Substitutions in a minibinder against D-ribose pyranase

The target was D-ribose pyranase from Actinomycetota.

Target sequence: MLIGIDPVLTGSMLKALDDMGHSDGVLIVDANFPAHRTNVRVFEAPGVDIVRMTHAVASVLSLDEDHPPVLMESNLSPRPSVQDEIVAATGVVEHEMVDRWAYYDLAREAYCVIATGELRLWANVLLRKGLPFSQAS

Starting binder sequence: SMEGMSEEEKEAFYAEALRPAATLLNNAAYEVMLEMKGKNPPEKIKILEDALEVLEEILEELKENGIPTENIRVFIKEAEEAIEKLKQ

This is the structural model for those sequences.
């Protein structure tokens, strides 16, 4: 247990997040997402929901101001409420929505994937790492 | 049992019971995406049309068994929209 760090972030997750370069992405996905098909660096968190994991990652990862969080477009109206919860957990308002096909390419390009136990559908978010000092204000 | 569960707990339980089907659909969608990479528009349309035939068969089976169809209808719409975009 590290002081000030949510215990859902394991040592291996923290190492990966620290190893990420500027603009590298971490993709946090629901239990329905094809995580192991899309990426070779997958961390399992089956007991953790998407909102808690997103908040935990955002608490330690400086987010890229030029590349906001990216969610998967459902084309539902209204969109799934879990997506509003995810955006709130990121701590930023600006975000992008991309279709499923583009989203799978983002997953392949991501530095790593965190596969949560979130059972609600459409509960995925890509966070891109920013510079440490861009968050100094 | 589901007695004594909150609405959120009931939704989570129901989603887990249907999870194998949702996972299968997501895996299939990813494989369709991979198959389409590097193809020209007519070839991509053919791949998507073949996928739609399978999706429509699954849709009818779900309806016959009284299983919710909302998720599969989303996949069907996504494939139809992809085809329409490719024909432009």
């Amino acid at each position: 247990m590290l002081i000030g760090i949510d215990p859902v972030l394991t040592g291996s997750m923290l190492k990966a997040l620290d190893d990420m370069g500027h603009s590298d992405g971490v993709l946090i996905v629901d239990a329905n997402f094809p995580a192991h098909r899309t990426n070779v660096r997958v961390f399992e968190a089956p007991g953790v929901d998407i909102v808690r994991m997103t908040h935990a990652v955002a608490s330690v990862l400086s987010l890229d101001e030029d590349h906001p969080p990216v969610l998967m477009e459902s084309n539902l109206s209204p969109r799934p409420s879990v997506q509003d919860e995810i955006v709130a957990a990121t701590g930023v308002v600006e975000h992008e929505m991309v279709d499923r096909w583009a989203y799978y390419d983002l997953a392949r390009e991501a530095y790593c994937v965190i596969a949560t136990g979130e059972l609600r559908l459409w509960a995925n978010v890509l966070l891109r790492k920013g510079l440490p000092f861009s968050q100094a204000s | 049992s589901m007695e004594g569960m909150s609405e959120e707990e009931k939704e989570a339980f129901y989603a887990e019971a249907l999870r194998p089907a949702a996972t299968l659909l997501n895996n299939a969608a990813y494989e369709v995406m991979l198959e389409m990479k590097g193809k020209n528009p007519p070839e991509k349309i053919k791949i998507l049309e073949d996928a739609l035939e399978v999706l429509e068969e699954i849709l009818e089976e779900l309806k016959e068994n009284g299983i919710p169809t909302e998720n599969i209808r989303v996949f069907i719409k996504e494939a139809e929209e992809a085809i329409e975009k490719l024909k432009q």

Structures and outcomes alike were computed rather than measured, so each verdict on binding reflects only the assessment of a predicted interface.

1. R19N gave a large predicted gain and became the running best. On binder helix 1, Arg19 had lain against target Ala31 and hydrogen-bonded to its backbone. Asn19 instead bonded to target Asn32 and the backbone of Leu119, while also resting against that leucine. The short amide probably fitted better between these two target loops. Elsewhere, binder Phe75 reached target Trp101, and binder Asn26 lost a hydrogen bond to target Tyr104.

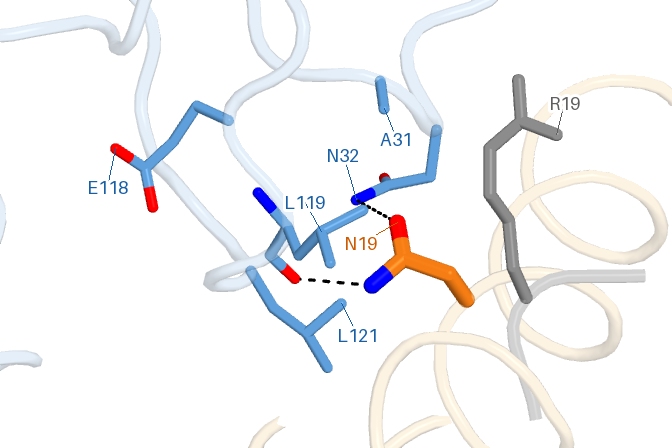
R19N is shown with the old side chain in gray, the new one in orange, and target Ala31, Asn32, Glu118, Leu119 and Leu121 in blue. These views use one predicted model apiece and draw its polar contacts as dashes; the discussion ignores those that don't recur across predictions.

2. With M33F the modelled interface improved, and the substitution was kept. Met33, further along binder helix 1, had touched target Trp101 and Tyr104. Phe33 retained both and added Asp105 and Arg108, suggesting that a broad, rigid ring covered this face of the target helix more fully. Binder Ala29 also met target Arg100.

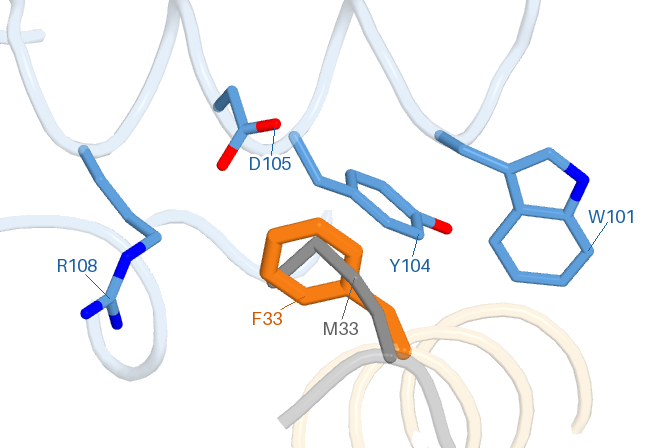
M33F is shown beside target Trp101, Tyr104, Asp105 and Arg108.

3. N71L+E81S was predicted to be beneficial, and both substitutions, on binder helix 3, were carried forward. Leu71 only grazed target Leu121, where Asn71 had made fuller contact, and neither Glu81 nor Ser81 of the binder engaged the target steadily. Elsewhere, binder Ala15 reached target Arg120, and the backbone of binder Asn26 bonded to target Tyr104. The contacts at the edited sites did not explain the gain, and neither substitution could be credited alone.

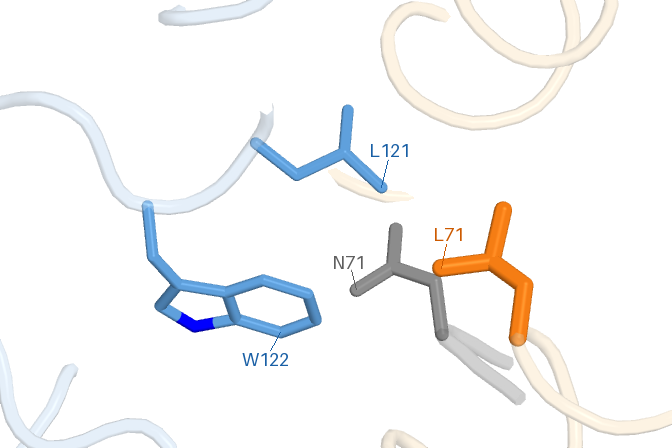
N71L is shown near target Leu121 and Trp122.

4. N19F brought a predicted loss against the running best. The ring lay against target Ala31, Asn32 and Leu119 but could not reproduce the asparagine's hydrogen bond to the Leu119 backbone. Extra nonpolar surface seemed a poor exchange for a well-placed polar group.

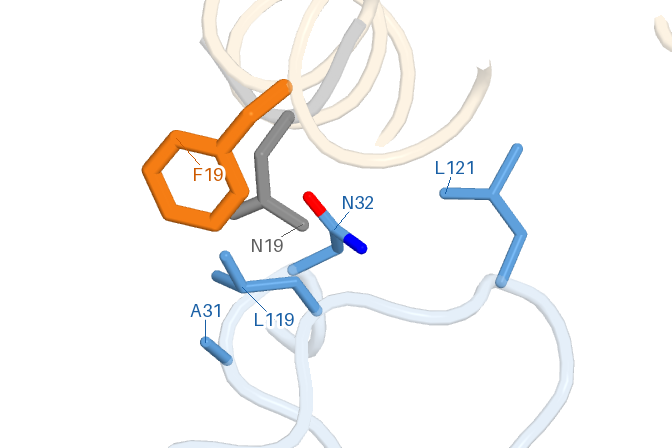
N19F is shown among target Ala31, Asn32, Leu119 and Leu121.

5. The modelled interface deteriorated sharply with F33I+V74L. Binder Ile33 held only target Trp101, giving up Tyr104, Asp105 and Arg108, while Leu74 on binder helix 3 kept target Trp122 and added Leu76. Replacing the ring with a short, branched side chain was the likelier cause, although this step did not separate the two changes.

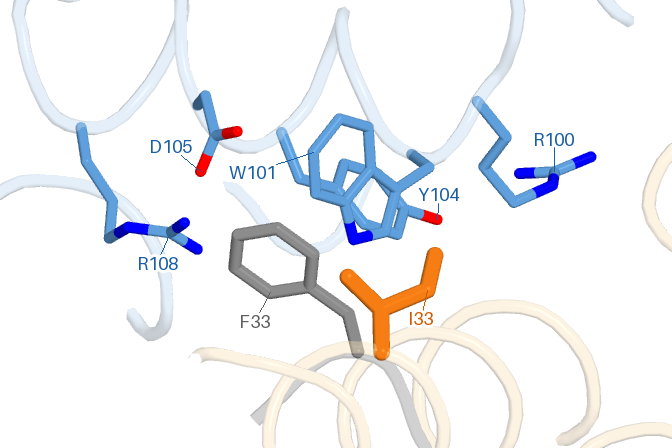
F33I is shown with target Arg100, Trp101, Tyr104, Asp105 and Arg108.

6. E11D+N19D was predicted to be deleterious. On binder helix 1, Glu11 had only brushed target Ser81, and Asp11 had no steady partner. Binder Asp19 lost the bond to the target Leu119 backbone and made only glancing contact with Asn32 and Leu119. Aspartate matches asparagine in size but lacks its hydrogen-bond donor, which may have accounted for the loss.

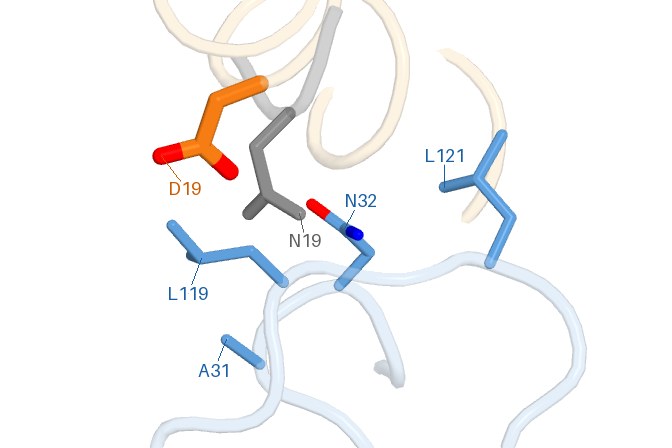
N19D is shown with target Ala31, Asn32, Leu119 and Leu121.

7. A15E was predicted to be neutral and was not kept. Ala15 on binder helix 1 had touched target Leu119 and Arg120, whereas Glu15 touched only Leu119. The new carboxylate formed no salt bridge with the arginine.

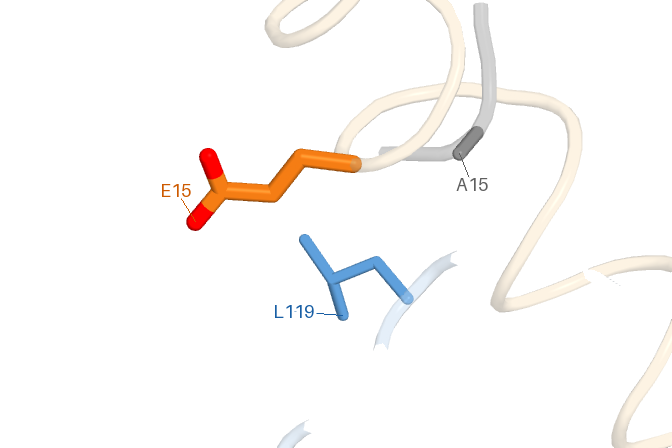
A15E is shown beside target Leu119, with the old binder laid onto the new pose.

8. A predicted loss followed F33L. Binder Leu33 kept target Trp101 and Tyr104 but fell short of Asp105 and Arg108, much as methionine had. As a single substitution, it supported the idea that hydrophobicity alone was insufficient here and that the ring's reach mattered.

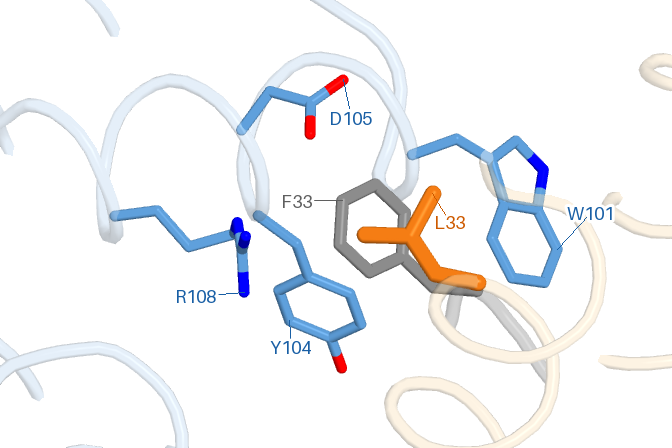
F33L is shown against target Trp101, Tyr104, Asp105 and Arg108.

9. L34M left the modelled interface about as good as before, and the running best stood. Met34 on binder helix 1 settled against target Arg108, which Leu34 had scarcely reached, while binder Ala29 lost touch with target Arg100. Contact between two flexible side chains may have been worth little.

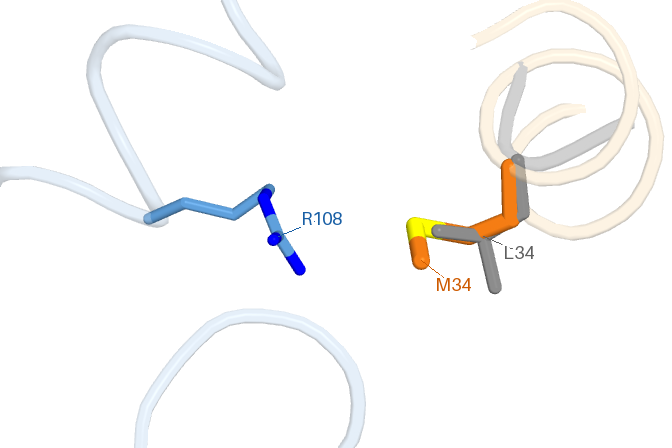
L34M is shown next to target Arg108.

10. K37Y produced no appreciable predicted change and was set aside. Lys37, in a binder loop, had formed a salt bridge with target Asp105 while sitting near the like charge of Arg108. Tyrosine skimmed both, so losing an attraction and a repulsion together may have balanced out. Binder Asn19 also traded its bond to the target Leu119 backbone for one to Asn32.

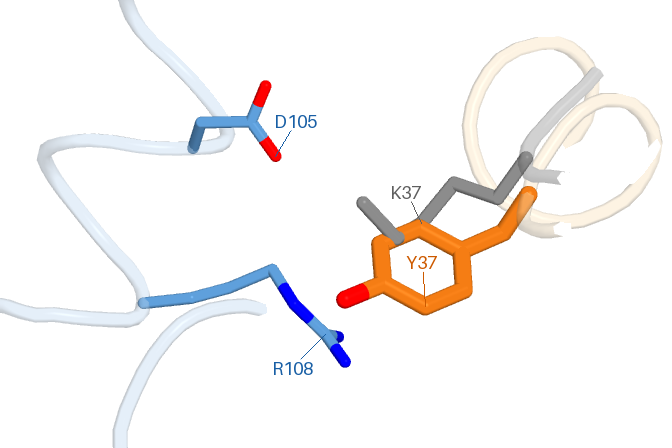
K37Y is shown with target Asp105 and Arg108.

11. N26M+F33H caused a large predicted loss. The side chain of Asn26, on binder helix 1, had hydrogen-bonded to target Arg100 and to both the side chain and backbone of Asn32. Methionine merely leaned on Asn32, though its backbone bond to target Tyr104 survived. Binder His33 kept target Trp101 and Tyr104 and bonded to Asp105, but lost Arg108. Dismantling the polar network was plausibly costly, but either substitution could have contributed.

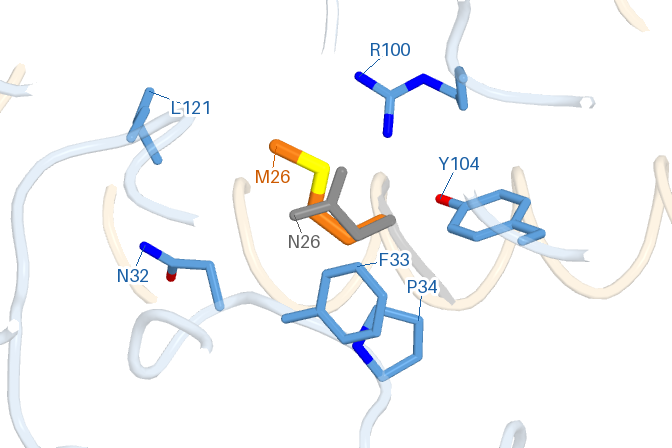
N26M is shown among target Asn32, Phe33, Pro34, Arg100, Tyr104 and Leu121.

12. E78S was predicted to be strongly deleterious. Glu78 on binder helix 3 had lain along target Arg100 and formed a salt bridge with it. The variant could not be placed reliably on the target, so its contacts were unknown. Serine lacks both the length and the charge of glutamate, suggesting that this pairing helped anchor the binder.

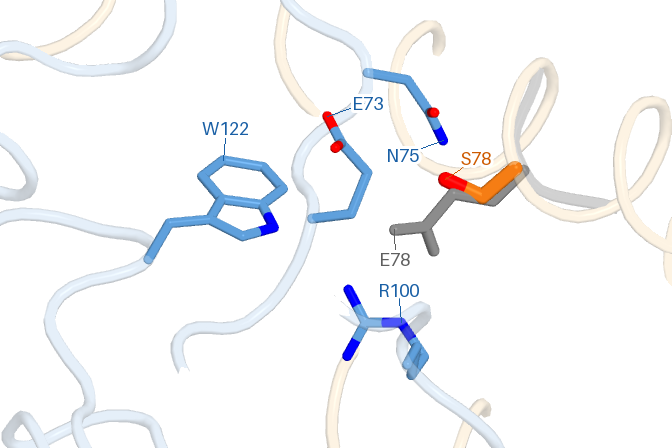
E78S is shown near target Glu73, Asn75, Arg100 and Trp122, with the variant laid onto the earlier design's pose.

13. A15K+S81K yielded a predicted gain and became the running best. Binder Lys15 kept target Leu119 but not Arg120. Binder Lys81 reached target Asn75, where serine had had no steady partner, and binder Lys77 gained a hydrogen bond to the Asn75 backbone. Closer engagement of helix 3 with this target loop was a reasonable explanation, though neither lysine substitution was tested alone.

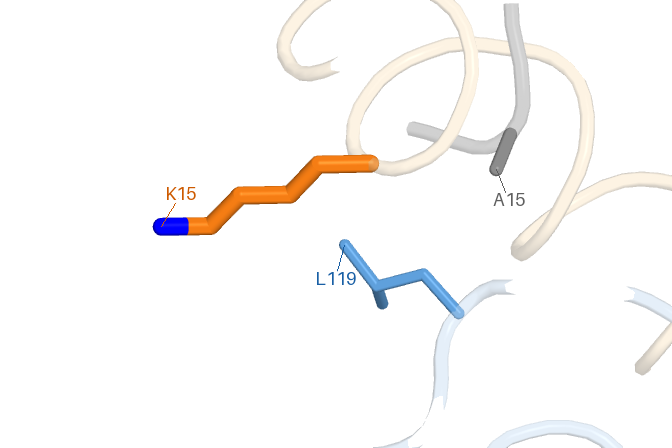
A15K is shown beside target Leu119, with the old binder superposed on the new pose.

14. With Y30E the modelled interface deteriorated. Tyr30 on binder helix 1 had nestled against target Arg37, Thr38 and Tyr104, hydrogen-bonding to the Arg37 backbone and to Arg108. Glu30 kept those neighbours, added target Pro34 and formed salt bridges with both arginines. However, the backbone bond disappeared, as did the bond from binder Asn27 to target Arg37. Charge pairing apparently did not compensate for the ring and these hydrogen bonds.

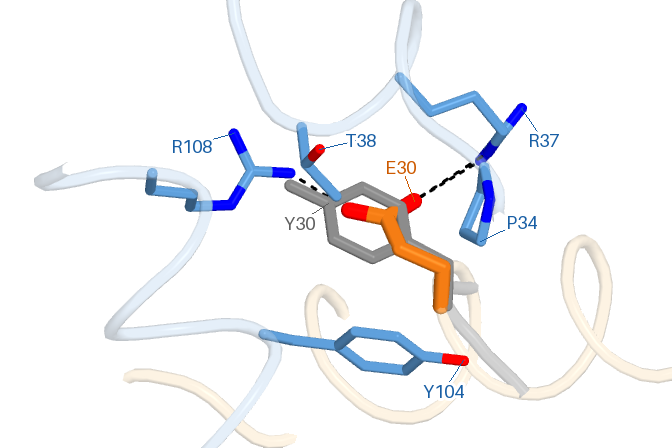
Y30E is shown among target Pro34, Arg37, Thr38, Tyr104 and Arg108.

15. N26Q+F75K led to a large predicted loss. No trustworthy model of the complex emerged, so only the old contacts offered clues. Glutamine may have been too long to reproduce the bonds from binder Asn26 to target Asn32 and Arg100. Lysine, meanwhile, put a positive charge where Phe75 of binder helix 3 had rested on that same arginine.

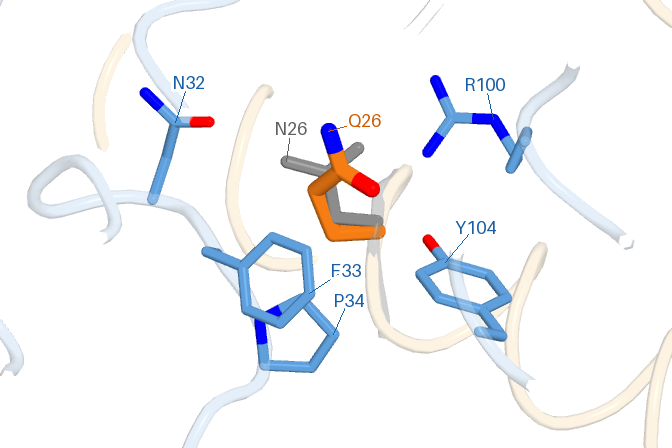
N26Q is shown near target Asn32, Phe33, Pro34, Arg100 and Tyr104, with the variant laid onto the earlier design's pose.

16. A29I+E78D made the modelled interface deteriorate markedly. On binder helix 1, Ala29 had touched target Arg100 and Trp101, but Ile29 touched only Trp101. Binder Asp78 preserved the salt bridge to target Arg100 and bonded through its backbone to Trp101, while binder Asn26 lost a bond to target Asn32. Added bulk at 29, a shorter acid at 78, or both may have disturbed the fit around the arginine.

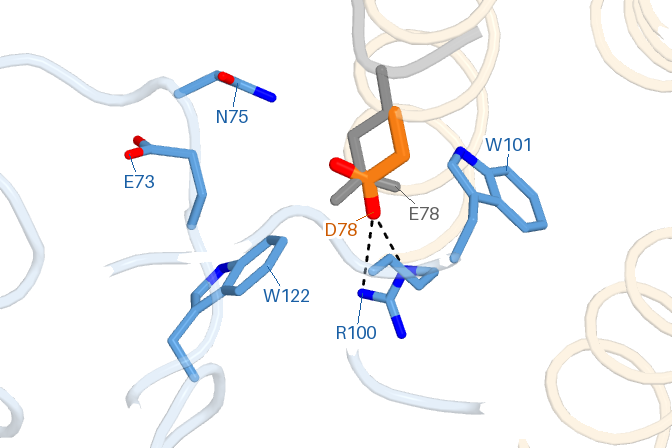
E78D is shown with target Glu73, Asn75, Arg100, Trp101 and Trp122.

17. Y30R+K37E was predicted to be highly deleterious. Binder Arg30 abandoned the tyrosine's partners for target Pro34 and the Asn32 backbone, and binder Glu37 lost the lysine's salt bridge to target Asp105. The binder shifted, pulling its Asn19 off target Leu119 and its Ala22 off target Asn32. A positive charge at a site flanked by target Arg37 and Arg108 may have driven the movement, although its effect was not isolated.

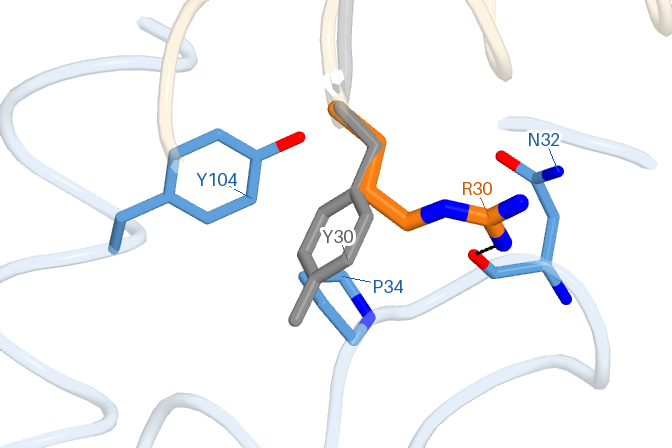
Y30R is shown near target Asn32, Pro34 and Tyr104, with the old binder laid onto the new pose.

18. A29V+E78Q resulted in a predicted loss. Binder Val29, like isoleucine, kept target Trp101 and lost Arg100. Binder Gln78 lay against target Arg100 and hydrogen-bonded to it and to the Glu73 backbone, but could form no salt bridge. Charge alone seemed an incomplete explanation, since step 16 had kept that bridge and suffered a larger loss.

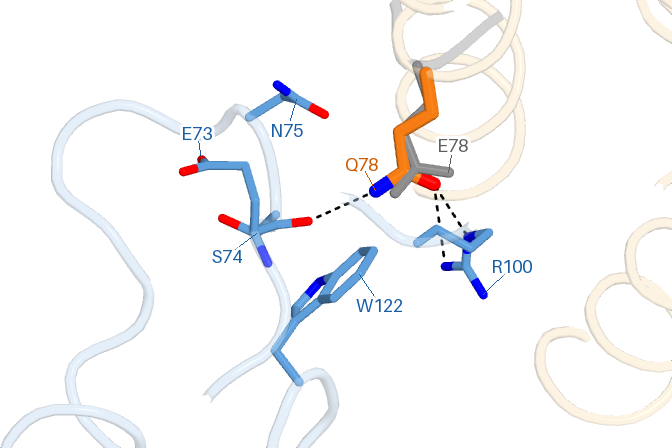
E78Q is shown among target Glu73, Ser74, Asn75, Arg100 and Trp122.

The overall best design came from step 13. It carried A15K+R19N+M33F+N71L+E81K relative to the start, a large predicted gain with a confidently modelled interface.

Final binder sequence: SMEGMSEEEKEAFYKEALNPAATLLNNAAYEVFLEMKGKNPPEKIKILEDALEVLEEILEELKENGIPTELIRVFIKEAEKAIEKLKQ

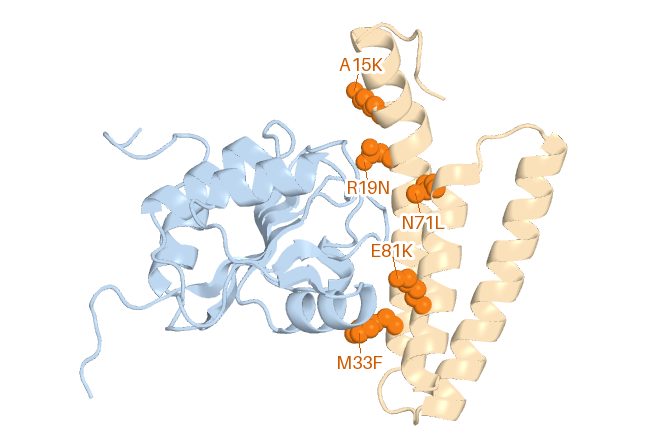
The final complex is shown with the target in pale blue, the binder in pale orange, and side chains that differ from the start as orange spheres.

The predictions favored a binder whose helix 1 ran from the target loops around Asn32 and Leu119 to the target helix bearing Trp101 and Tyr104. At binder position 19 they preferred a small, neutral amide to arginine or phenylalanine, and probably to aspartate. Binder Asn26 supplied a hydrogen-bond network to target Asn32 and Arg100, though it was only ever replaced alongside another residue. Aromatic side chains were favored further along, with binder Tyr30 between target Arg37 and Arg108, and binder Phe33 across target Trp101, Tyr104, Asp105 and Arg108.

On helix 3, the predictions favored binder Glu78 paired with target Arg100, with binder Phe75 alongside. Lysines at binder positions 15 and 81 were favored as a pair, while positions 34 and 37 tolerated methionine and tyrosine, respectively. The models argued against aliphatic residues at 33, charged residues at 30 and truncation of Glu78. Less certainly, because the evidence came from paired substitutions, they also disfavored branched side chains in place of binder Ala29 and a positive charge at 75.